Varying a nanobody against an anti-sigma factor antagonist

The target was an anti-sigma factor antagonist from Thiotrichaceae: MQVSTQTQGRFTIATILDTRMDATIAPQLKHSIAQLINEGHNCIILDISAVTFMDSSSLGALVSLLKMLGNRGDLIITGARGIVADLFKLTRMDRVFRMAVDVDTALGASLATA

The starting binder was a 118-residue nanobody: EVQLVESGGGVVQPGGSLRLSCAASGFTISSYFMAWYRQAAGIERELIASIFDFGLIFYVDSVKGRFTISRDNSENTMYLQMNSLRAEDTGLYYCARIDFPSSLKRYWGQGTLVTVSS

Predicted complex (target, then binder):
Amino acid sequence: MQVSTQTQGRFTIATILDTRMDATIAPQLKHSIAQLINEGHNCIILDISAVTFMDSSSLGALVSLLKMLGNRGDLIITGARGIVADLFKLTRMDRVFRMAVDVDTALGASLATA
Amino acid sequence: EVQLVESGGGVVQPGGSLRLSCAASGFTISSYFMAWYRQAAGIERELIASIFDFGLIFYVDSVKGRFTISRDNSENTMYLQMNSLRAEDTGLYYCARIDFPSSLKRYWGQGTLVTVSS
């Protein structure tokens, strides 16, 4: 599993470089993002724009991370498209997760609305 | 062959209760994302409750606190316990299986009619 991270303001931008988010990488994804949270990075933008395939294992991992943050931080999903975007909409997870079309929109919306 | 058969619909007074069942065959219900949809006259089907294979349950606000989704894996059956029914709950209720990640294909039952009227 390949994740690129960078910091902008209070946000940590974690970019998933893999094209598939499935059961083979879901534990590593959860572990990697959980480590960012444990290190004090409580405001996370997860960029999944490279991802073309997502299953319930990876979605369950994202839910676990959201529960870990609770009310103390933010997890914003960006770049969901194609079948991945349809998955979020059909399961109503687009109402559970904060979502934005891309990283720049997530940064702008968060700064504007606070 | 995947089949979903709803039952338990009927006529009930406001404030009453009904329990809907969705019997599944051709697949193991606990291995899939399963949902209840409601269709009122002139409206598209809307998801009202769902349960993931990993156990997460979701309700829309209009039914939260009144409806309870559950499944019995030994019976391969999903349930919707509907309490405190209102006239607005009248409609055709469908259970659905949604496949992901491969196709997002939806499998529907035939629906069961719930009428809430005095």
């Amino acid at each position: 599993m390949q994740v690129s991270t960078q910091t902008q303001g209070r946000f940590t931008i974690a970019t998933i470089l893999d094209t598939r988010m499935d059961a083979t990488i879901a534990p590593q994804l959860k572990h990697s993002i959980a480590q960012l949270i444990n290190e004090g990075h409580n405001c996370i933008i997860l960029d999944i724009s490279a991802v073309t395939f997502m299953d319930s294992s990876s979605l369950g991992a994202l839910v676990s991370l959201l529960k870990m943050l609770g009310n103390r931080g933010d997890l914003i999903i960006t770049g969901a498209r194609g079948i991945v975007a349809d998955l979020f909409k059909l399961t109503r997870m687009d109402r559970v997760f904060r979502m934005a079309v891309d990283v720049d929109t997530a940064l702008g919306a968060s700064l504007a609305t606070a | 062959e995947v089949q979903l058969v709803e039952s338990g619909g009927g006529v009930v007074q406001p404030g009453g209760s009904l329990r809907l069942s969705c019997a599944a065959s051709g697949f193991t219900i606990s291995s899939y994302f399963m949902a209840w949809y409601r269709q009122a006259a002139g409206i598209e089907r809307e998801l009202i409750a769902s349960i993931f294979d990993f156990g997460l349950i979701f309700y829309v606000d209009s039914v939260k606190g009144r409806f309870t989704i559950s499944r019995d894996n030994s019976e391969n059956t999903m349930y919707l316990q509907m309490n405190s029914l209102r006239a607005e709950d009248t409609g055709l209720y469908y259970c659905a299986r949604i496949d992901f990640p491969s196709s997002l294909k939806r499998y529907w039952g035939q629906g069961t009619l719930v009428t809430v009227s005095s």

The site combined a largely helical, hydrophobic patch on the target, including L59, V63, L87, L90 and M93, with polar residues such as S56, T91 and R92. The nanobody met it mainly through its CDR2 and CDR3 loops. Numbering runs sequentially along each chain and follows no antibody scheme.

All structures and outcomes here were computed, and none has been checked by experiment. Each design was made from, and compared with, the best one so far, called the incumbent.

The first design, F52Y, was predicted to perform worse than the incumbent. In CDR2, F52 had rested against target L59, T91 and M93. Tyrosine adds only a hydroxyl, which may be costly to bury there, but the variant had no reliable pose to confirm this.

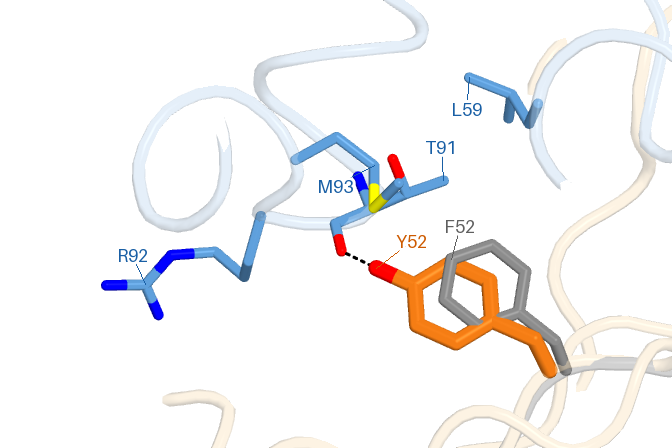
F52Y is shown with the old side chain in gray, the new one in orange, and target L59, T91, R92 and M93 in blue. Throughout, dashed lines are the polar contacts of just the one model drawn; only those that persist from model to model count as bonds in the text.

For F33N+D53N, predicted binding was sharply down. F33 in CDR1 had touched target T91, while D53 in CDR2 had hydrogen-bonded to target S56. The pair removed a ring and a charge together and left the pose uncertain, so neither mutation could be blamed alone.

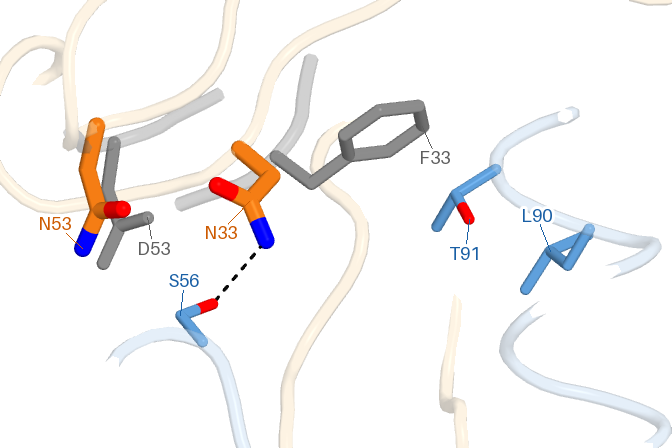
F33N+D53N is shown with target S56, L90 and T91.

With F58D+F100L installed, the nanobody was modelled as a far superior binder and became the incumbent. In CDR2, F58 had lain against target R92 and V96; D58 kept the R92 contact and formed a salt bridge with it. Framework V60 also gained contact with that arginine. In CDR3, F100 had met target D55, S56 and L87, whereas L100 settled against L87 and T91. Charge pairing and a better-fitting hydrophobe could both have helped.

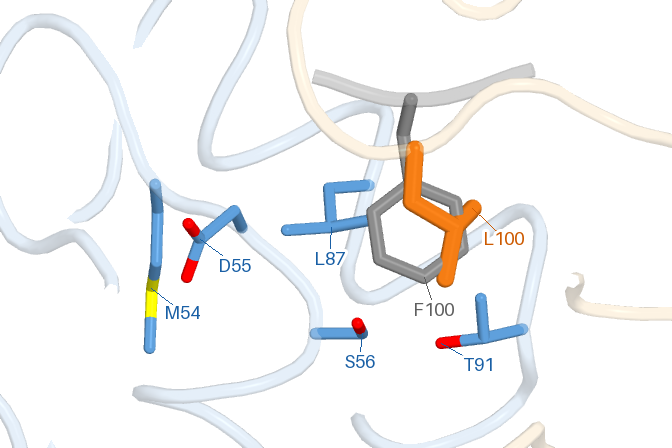
F100L is shown with target M54, D55, S56, L87 and T91.

Predicted binding went down with R106E. This CDR3 position only grazed target L90 before and after the charge reversal, and framework L47 gained contact with target R92. These contacts did not explain the decline.

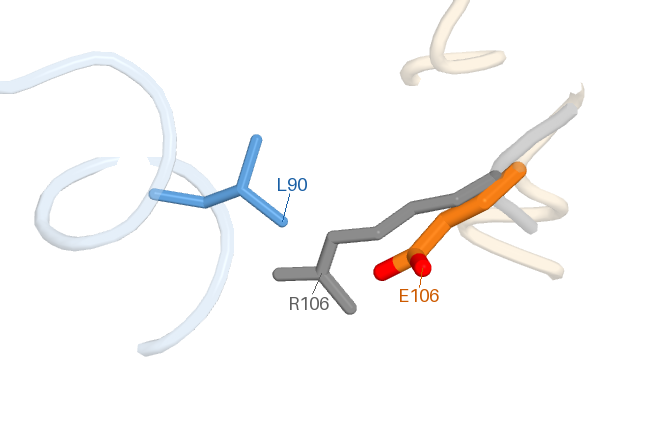
R106E is shown with target L90.

Owing to F52L, the modelled complex weakened greatly. Leucine kept the position hydrophobic, yet the binder could no longer be placed reliably. Filling the space between target L59, T91 and M93 probably took the size and flat face of phenylalanine.

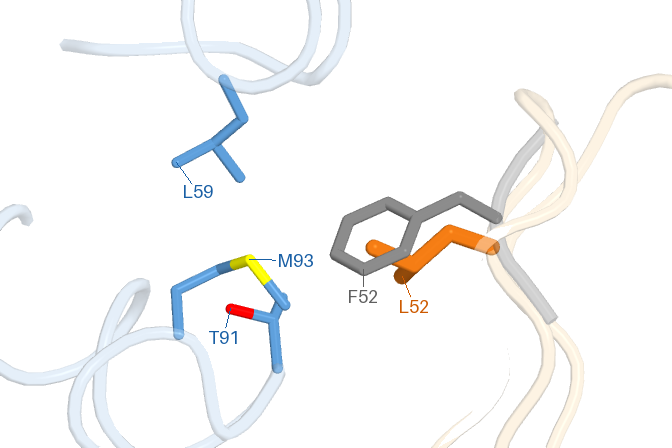
F52L is shown with target L59, T91 and M93.

Carrying F54E, the nanobody was severely impaired in predicted binding. In CDR2, F54 had covered target S56, L59, G60 and V63. Glycine leaves an open spot on a helix where a ring can lie, and a charged glutamate was probably a poor substitute. No dependable pose emerged.

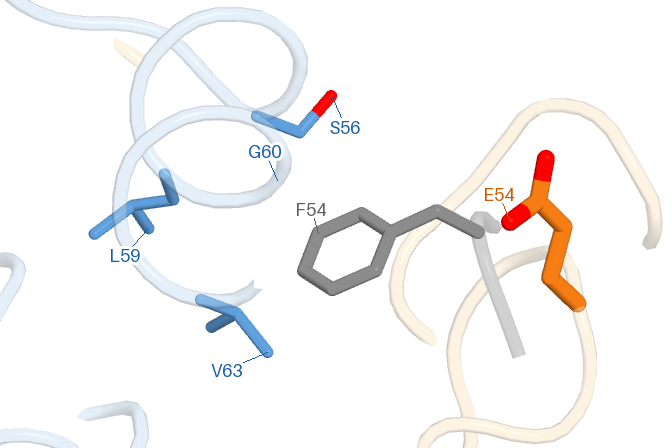
F54E is laid onto the earlier design's pose beside target S56, L59, G60 and V63.

The F54Y+L100R design was predicted to perform far worse than the incumbent. It added a hydroxyl to the ring over target G60 and put a long, charged side chain where leucine had met target L87 and T91. Either could have disturbed the packing, and the uncertain pose did not separate them.

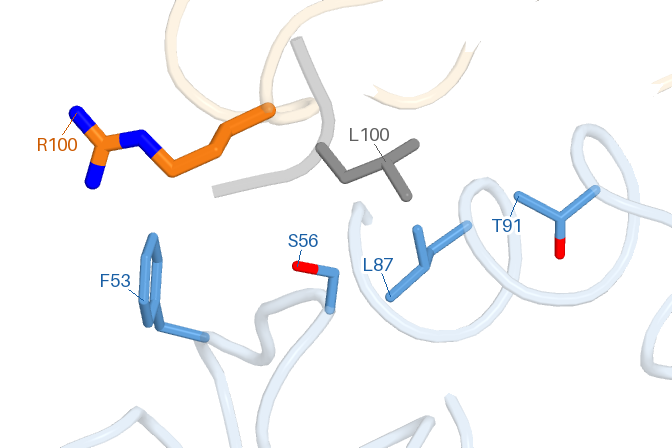
L100R is laid onto the earlier design's pose beside target F53, S56, L87 and T91.

For L56F, predicted binding was up, and the mutation was carried forward. In CDR2, L56 had leaned on target M93, while F56 reached V63 and V96 as well. The larger ring probably covered hydrophobic surface that leucine had left open.

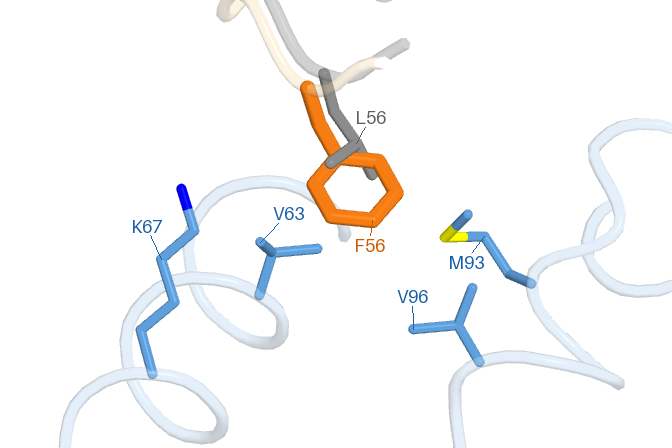
L56F is shown with target V63, K67, M93 and V96.

With Y59W installed, the nanobody was modelled as an inferior binder. Both tyrosine and the bulkier tryptophan merely brushed target R92 from this CDR2 position, so the contacts offered no clear reason.

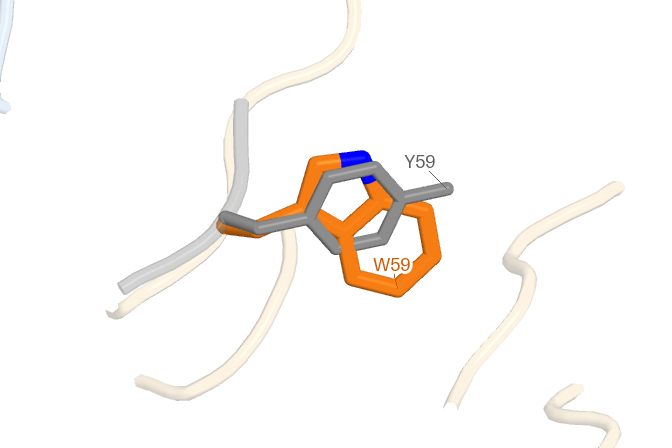
Y59W is shown with no target residue close enough to draw.

Predicted binding fell steeply with I98W+P101F. In CDR3, W98 touched target L90 as isoleucine had, while F101 traded proline's contact with target F53 for M54, D55, S56 and L87. Binder L104 lost target L90, and binder L47 gained target R92. The large rings may have crowded the loop, though their separate effects were unknown.

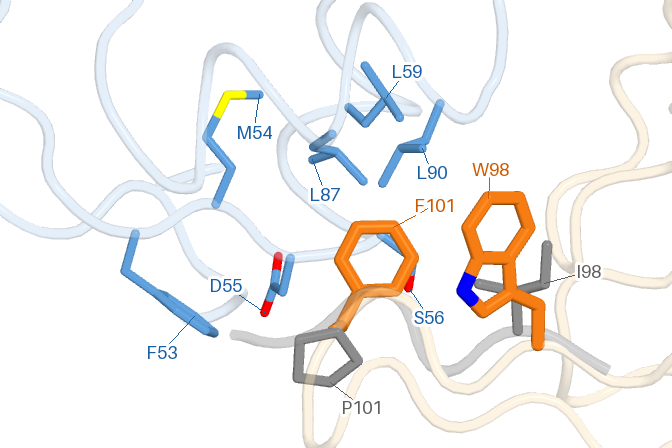
I98W+P101F is shown with target residues including F53, M54, D55, L87 and L90.

Owing to F54L, the computed complex became much weaker. The variant had no trustworthy pose, but the result suggested that hydrophobicity alone could not replace a broad ring across target S56, L59, G60 and V63.

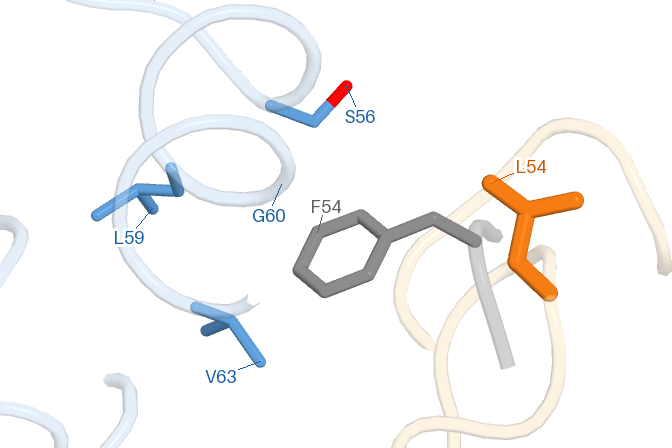
F54L is laid onto the earlier design's pose beside target S56, L59, G60 and V63.

Carrying F54H, the nanobody was greatly impaired in predicted binding. Histidine stayed against target S56 and G60 but lost L59 and V63. Its smaller, more polar ring apparently could not serve the hydrophobic part of that helix.

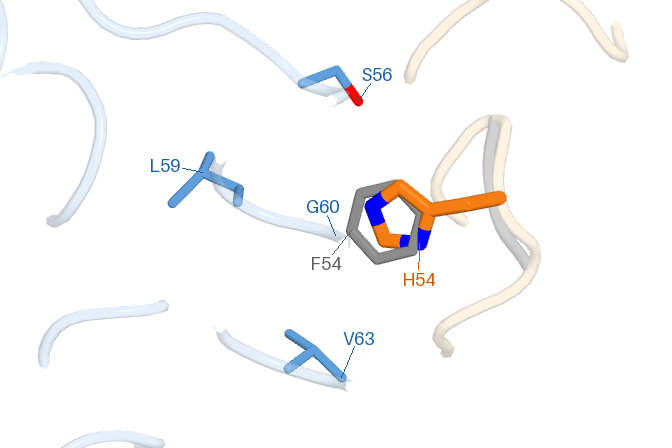
F54H is shown with target S56, L59, G60 and V63.

The F52N design was predicted to perform far worse than the incumbent. No reliable pose was found, but a short, polar asparagine would be expected to leave target L59, T91 and M93 poorly covered.

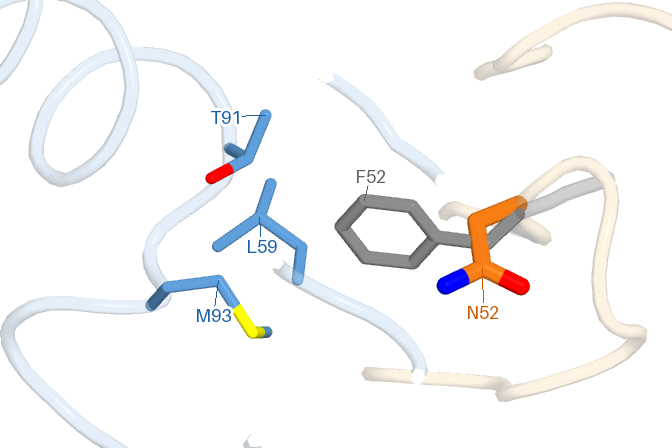
F52N is laid onto the earlier design's pose beside target L59, T91 and M93.

For D53R+R106F, predicted binding was far down. Arginine replaced the aspartate that had hydrogen-bonded to target S56, and phenylalanine replaced a side chain that had skimmed target L90. Losing the hydrogen bond was a plausible cause, but the pose was unresolved and binder position 106 had also been sensitive on its own.

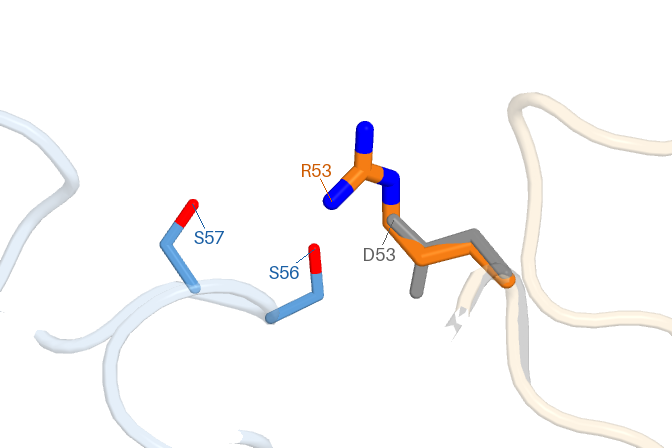
D53R is laid onto the earlier design's pose beside target S56 and S57.

With L100N installed, the nanobody was modelled as a far inferior binder. L100 had nestled against target L87 and T91, and the variant could not be placed with confidence. Asparagine is close to leucine in shape, so its polarity was the likely problem.

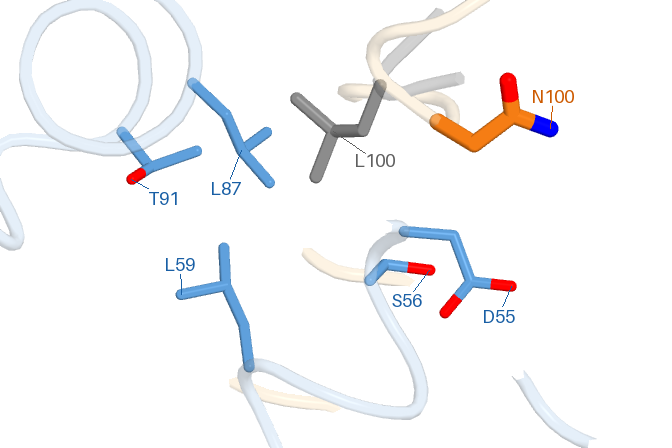
L100N is shown with target D55, S56, L59, L87 and T91.

Predicted binding stayed about level with F33L, and the incumbent remained. Leucine only grazed target T91, where the ring had packed. Binder L100 gained target S56 while binder F52 lost target L59, so the shifts may have balanced out.

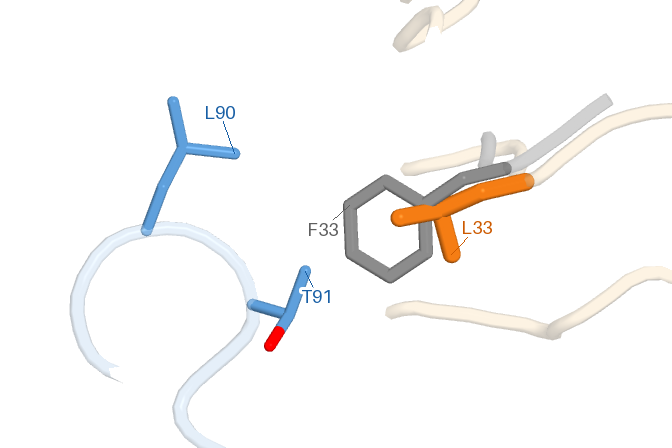
F33L is shown with target L90 and T91.

After Y59A, the modelled complex held about as well as before, and the mutation was not kept. Alanine, like tyrosine, made only glancing contact with target R92, while binder L47 gained contact with it. The tyrosine ring seemed to contribute little.

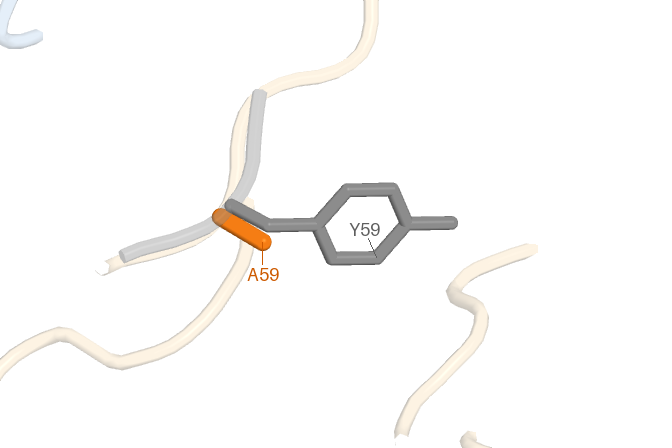
Y59A is shown with no target residue close enough to draw.

Carrying P101G, the nanobody improved in predicted binding and became the incumbent. Proline had pressed on target F53, whereas glycine lightly brushed F53, M54 and I83, and binder L100 gained contact with target S56. A freer, less bulky backbone may have let CDR3 settle more comfortably.

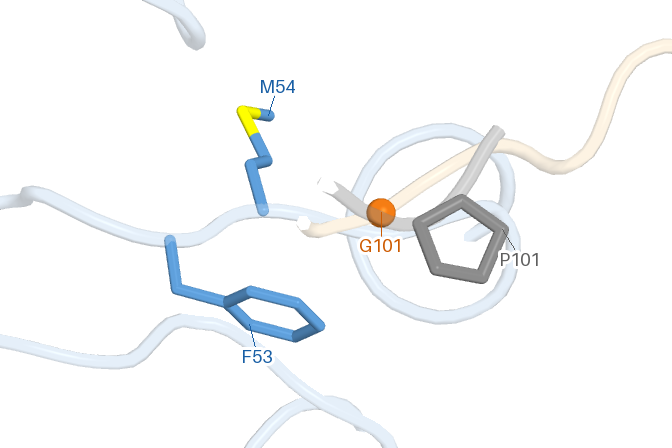
P101G is shown with target F53 and M54.

The best design overall carried L56F+F58D+F100L+P101G, had a confidently modelled interface and was predicted to bind far better than the start: EVQLVESGGGVVQPGGSLRLSCAASGFTISSYFMAWYRQAAGIERELIASIFDFGFIDYVDSVKGRFTISRDNSENTMYLQMNSLRAEDTGLYYCARIDLGSSLKRYWGQGTLVTVSS

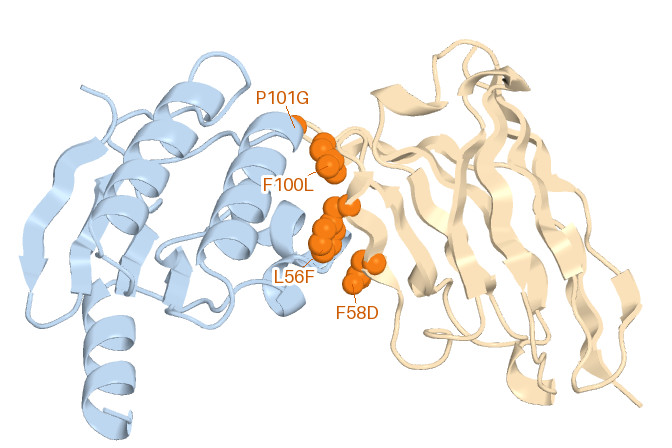
The final complex is shown with the target in pale blue, the binder in pale orange and the side chains that differ from the start as orange spheres.

Against this target, the predictions favored a CDR2 rich in phenylalanine: F52 against target L59, T91 and M93, F54 across the target helix around G60, and F56 against target V63, M93 and V96. Beside these rings, binder D53 hydrogen-bonded to target S56 and binder D58 paired with target R92, although neither aspartate was tested alone.

In CDR3, the predictions favored moderate hydrophobes and a small, flexible neighbor. Binder L100 met target S56, L87 and T91, with glycine next to it at 101, while binder I98 and L104 shared target L90. Elsewhere, the binder tolerated leucine at 33 and alanine at 59.

The changes to avoid in the binder, by these predictions, were smaller or more polar side chains at 52 and 54, a polar residue at 100, large rings at 98 and 101 together, and, for unclear reasons, tryptophan at 59 or glutamate at 106.